The target was Maf-like protein.

Target sequence: MKIVICGSVNFPEKMKEVRAGLEELGHSVVLPASIDKDNLNSYEDAQRLKTSEDYIDRIKGERTIAHFNEIKEGDAILVVNPEKKGIPNYIGGATFAEMMFAFYCGKPIFLLNPIPDHEELAFFRDEIKGTKPVVINGDLSLVKHARA

Starting minibinder sequence: GEEEKEEKRKRLAERIAKQLMELFGIKNEKDKKFLTEALEKLLEAKDKKDVKTHRKIVREAKKKSRELMIVAIILYVIVNALLNDDDDDDDH

None of these binders was made or tested; their structures and binding effects are computed predictions.

The first step, I16->F + D88->A, can be thought of as neutral for predicted binding. On the binder's first helix, F16 packed on target T64 and I65 instead of G61. In its tail, position 88 traded a salt bridge with target K85 for a backbone hydrogen bond to K50. The starting design remained the running best.

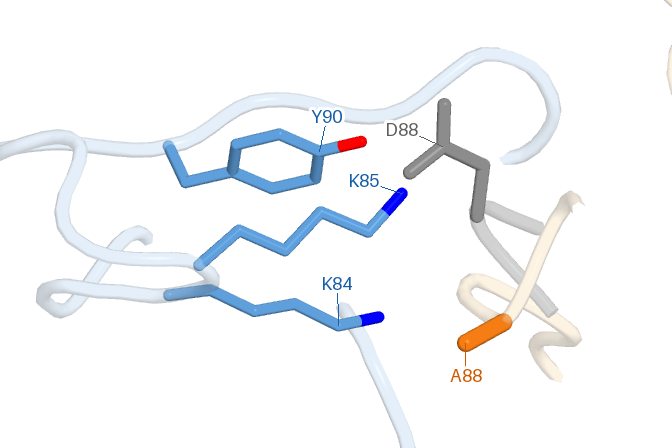
D88->A beside target K84, K85 and Y90, with the old side chain gray, the new one orange and target residues blue. These views use one predicted model apiece and draw its polar contacts as dashes; the text follows the consensus of the predictions, so the two can differ.

The L82->F variant was predicted to bind far better. On the binder's fourth helix, leucine had only grazed target I56, whereas phenylalanine lay against K60 and G61. Glycine leaves the helix backbone exposed, which probably suited a flat ring. This became the running best.

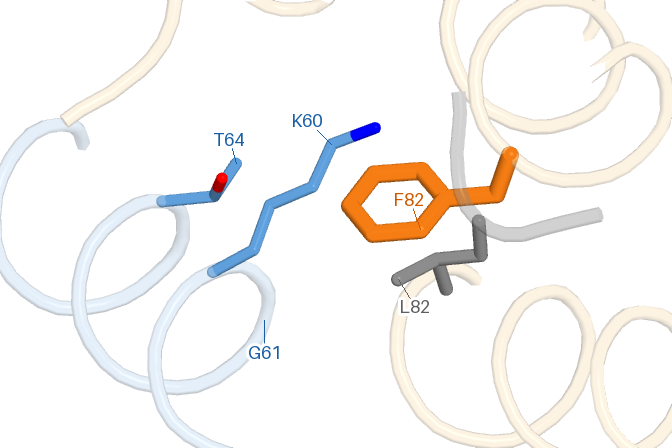
L82->F beside target K60, G61 and T64.

The L43->I variant, set against the running best, was an equivalent binder in the prediction. Neither side chain at this second-helix position kept contact with the target, and the change was dropped.

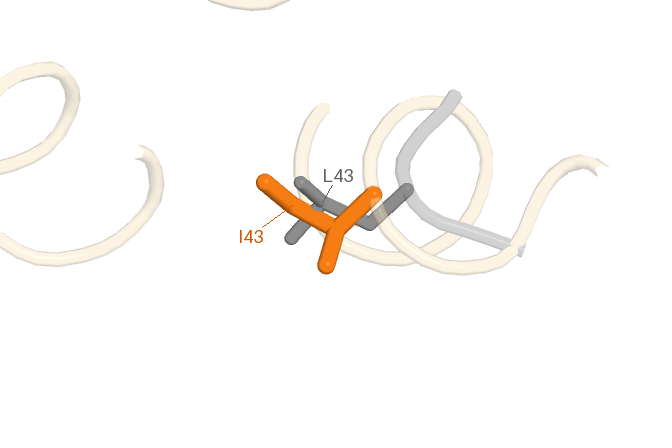
L43->I, with no target residue near enough to draw.

Carrying L20->F + H92->N, the modelled complex appeared far less stable. Binder F20 kept target F68 but exchanged I65 for F101. At the binder's tip, N92 lost histidine's contact with target P32 and its hydrogen bond to E98. Either change could have been responsible, and neither was kept.

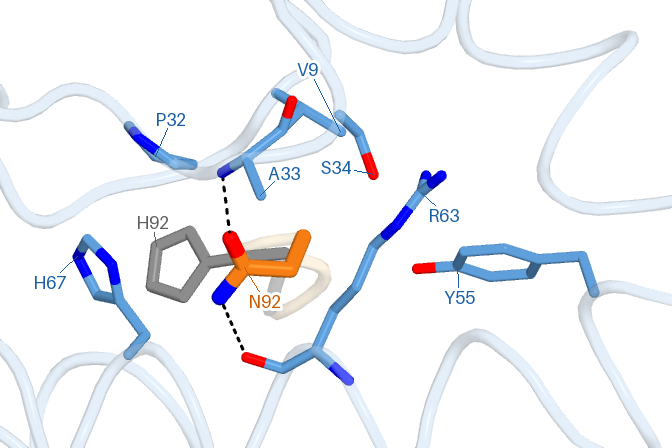
H92->N beside target P32, S34, R63 and H67.

With V77->A + D88->N, affinity was expected to hold steady. On the fourth helix, the smaller A77 kept target F96 and A97 but lost G93 and F124. Binder position 88 went from no lasting contact to brushing target K50 and K85. The running best stood.

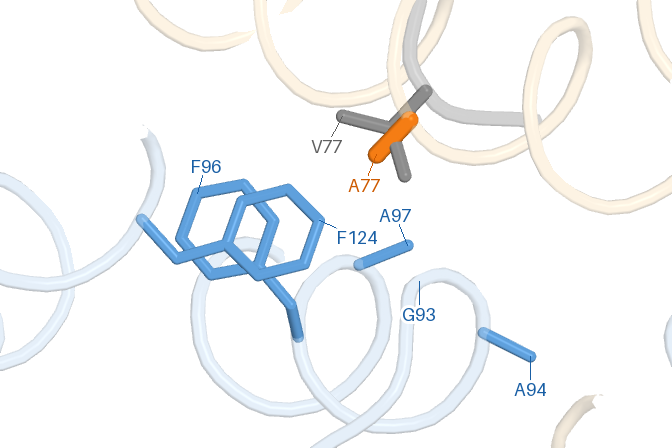
V77->A beside target G93, F96, A97 and F124.

Within the binder, F82->I + H92->N decreased predicted affinity. Isoleucine lost the ring's packing on target K60 and G61, a plausible cause. Binder N92 hydrogen-bonded to target S34 and Y55 and touched K60, but gave up histidine's other partners. Both changes were discarded.

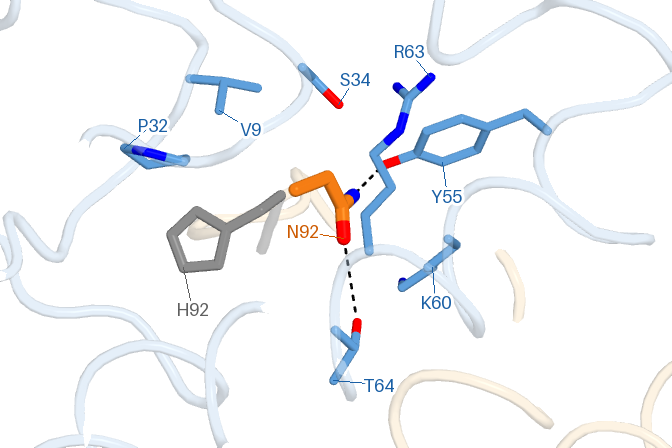
H92->N beside target S34, Y55, K60 and R63.

I73->K + H92->N amounted to a predicted upgrade. On the fourth helix, I73 had packed on target F96 and M100. Lysine instead lay against target F123, hydrogen-bonded to its backbone and formed a salt bridge with E127, using both its carbon chain and its charged tip. Binder N92 lost target P32 and E98 but added a backbone hydrogen bond to Y55. The pair joined F82 in the running best.

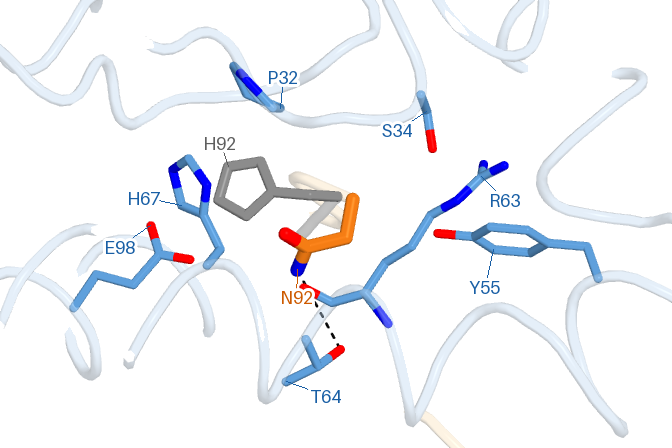
H92->N beside target S34, Y55, R63, H67 and E98.

The E14->K + R66->L variant was predicted to bind far worse. Binder position 14 had no lasting target contact either way, and L66 lost only arginine's glancing touch on target E127, so local contacts explained little. Elsewhere, binder R9 and L12 let go of target D57. The pair was dropped.

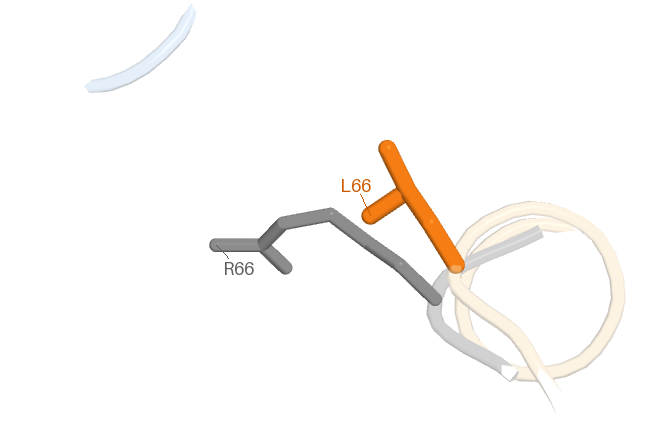
R66->L, with the old binder overlaid on the new pose and no target residue near enough to draw.

Set against the running best, F82->I alone gave a far weaker predicted binder. Isoleucine merely skimmed target K60 and lost G61. Like leucine earlier, this branched side chain seemed unable to cover the surface as the ring did. F82 stayed.

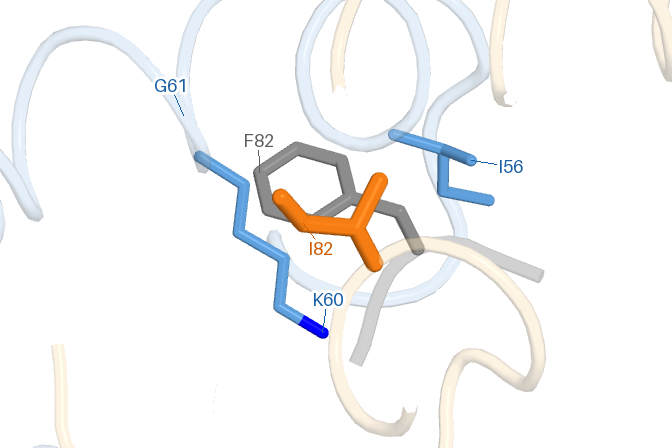
F82->I beside target I56, K60 and G61.

Carrying K73->I, the computed complex appeared less stable. Isoleucine returned to target F96 and M100, surrendering the bonds to F123 and E127. Because binder N92 remained, this reversal isolated the benefit of lysine, probably through those polar bonds. K73 was retained.

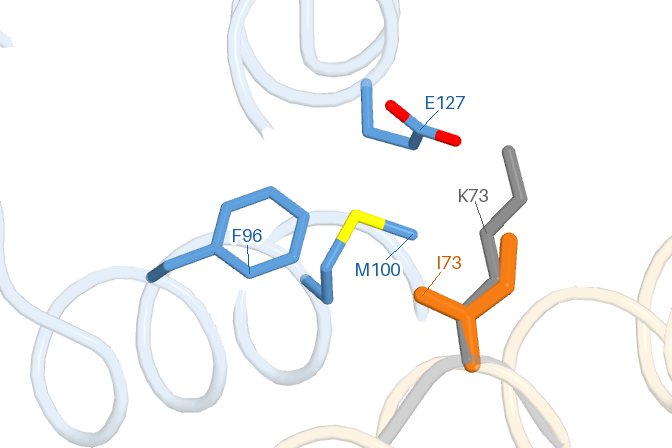
K73->I beside target F96, M100 and E127, with the old binder overlaid on the new pose.

With K8->R + A81->Q, affinity was expected to rise. On the first helix, R8 turned a marginal contact with target D57 into a salt bridge. On the fourth, Q81 kept the backbone hydrogen bond to target K60 and added packing against it. Longer reach may have helped at either position, and both changes entered the running best.

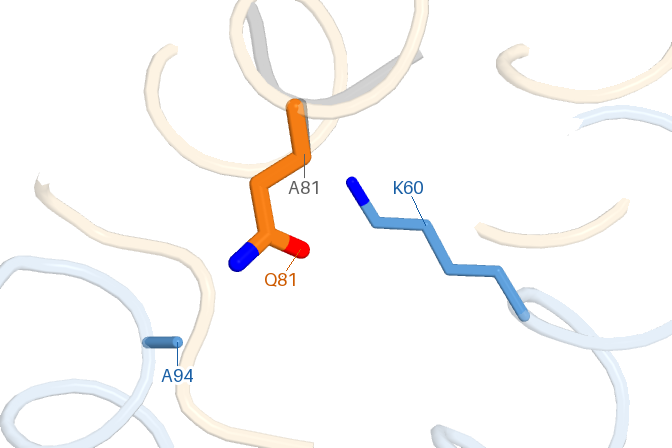
A81->Q beside target K60 and A94.

Within the binder, D87->N left predicted affinity about the same. This tail residue exchanged faint contacts with target Q47, K50 and K84 for a faint one with K60, so little seemed at stake. It was not carried forward.

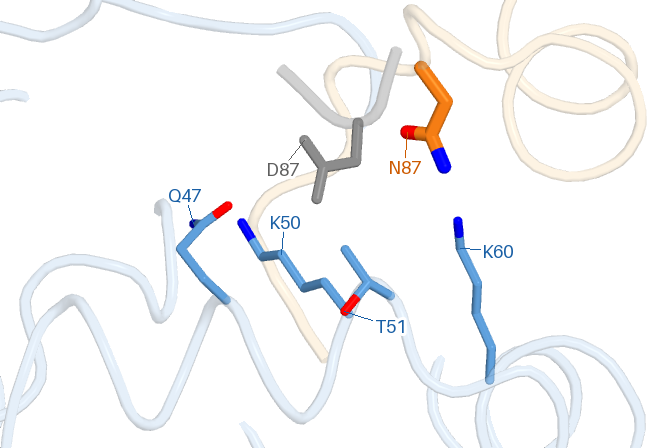
D87->N beside target Q47, K50, T51 and K60.

F24->M + D87->N amounted to a predicted downgrade. On the first helix, F24 had rested on target M100 and F101; methionine kept F101 but left M100 for Y104. Binder N87 hydrogen-bonded to target K60. Since D87->N alone had been neutral, losing the ring was the likelier cause. Neither change was kept.

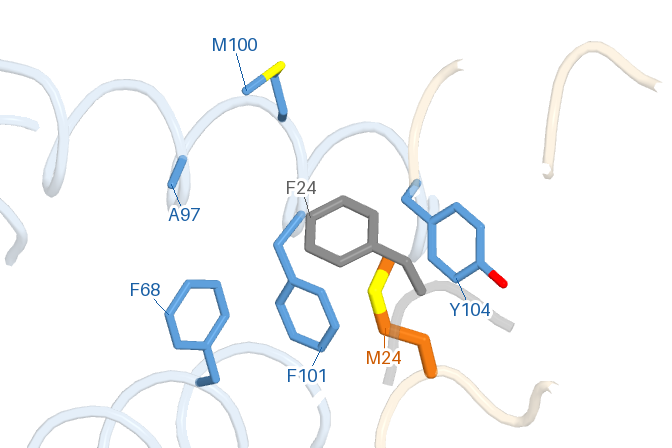
F24->M beside target M100, F101 and Y104.

The E67->A variant was predicted to bind far worse. Both side chains on the fourth helix touched target Y104, so that contact alone did not explain it. The binder shifted, however, and its K5 and R9 lost salt bridges to target E53 and D57. Glutamate may have helped position the binder, and it stayed.

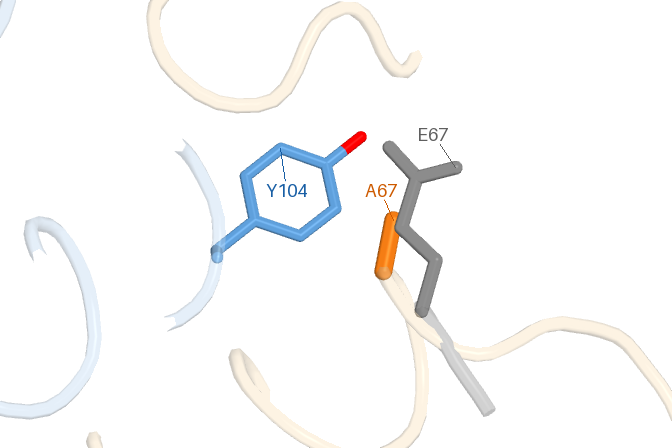
E67->A beside target Y104, with the old binder overlaid on the new pose.

The R55->H variant, set against the running best, was modelled as an equivalent binder. On the third helix, arginine had made no lasting contact, and histidine only grazed target F123. The running best was unchanged.

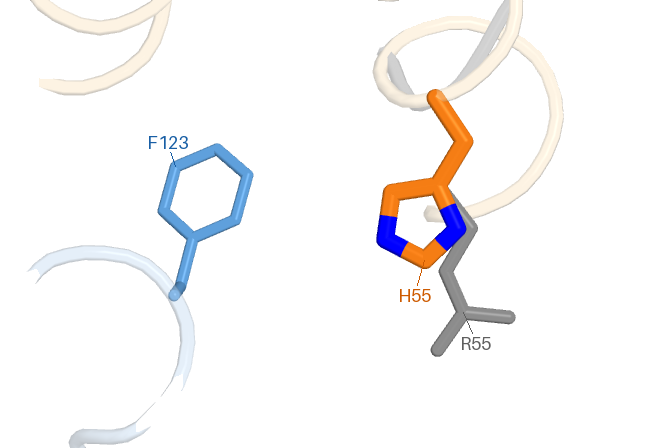
R55->H beside target F123.

Carrying K5->R + Q19->F, the modelled complex appeared far less stable. On the first helix, R5 lost lysine's salt bridge to target E53, while F19 kept target I65 and added F68. The binder shifted, and its R8 and R9 parted from target D57. The bulkier ring may have displaced the helix, but the two changes were not separated. Both were dropped.

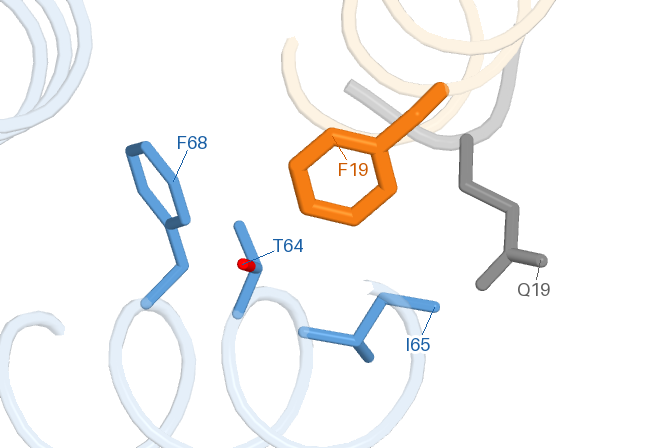
Q19->F beside target T64, I65 and F68.

With L12->I, affinity was expected to hold steady. The two similarly sized side chains both packed from the first helix onto target D57, and leucine was kept.

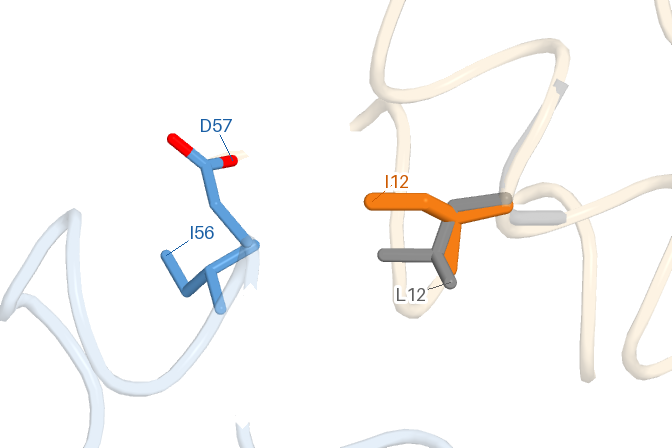
L12->I beside target I56 and D57.

The best design overall carried K8->R + I73->K + A81->Q + L82->F + H92->N. It was predicted to bind far better than the start, with a confidently modelled interface.

Final sequence: GEEEKEERRKRLAERIAKQLMELFGIKNEKDKKFLTEALEKLLEAKDKKDVKTHRKIVREAKKKSRELMIVAKILYVIVNQFLNDDDDDDDN

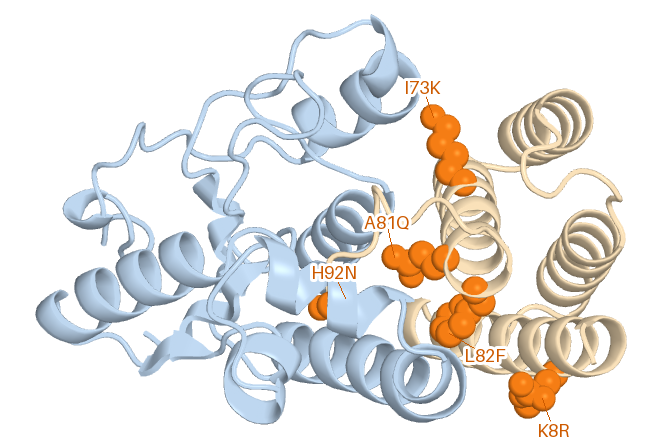
The whole final complex, with the target pale blue, the binder pale orange and side chains that differ from the start as orange spheres.

The predictions favored a binder that held this target mainly through its first and fourth helices. The clearest preferences were an aromatic ring at binder position 82, over target K60 and G61, and lysine at 73, reaching target F123 and E127. Binder R8 and Q81 were favored as a pair. Positive side chains at binder 5, 8 and 9 met target E53 and D57, while hydrophobic binder I16, L20, L23, F24, I70 and I74 covered the target surface around I65, F68, F96, M100 and F101.

The predictions disfavored branched aliphatic residues at binder 82, isoleucine at 73, alanine at 67 and probably methionine at 24. L20->F, K5->R + Q19->F and E14->K + R66->L also warranted caution, though these changes appeared only in pairs. The changes tried at binder 12, 16, 43, 55, 77, 87 and 88 could be tolerated, alone or paired, but brought no predicted gain.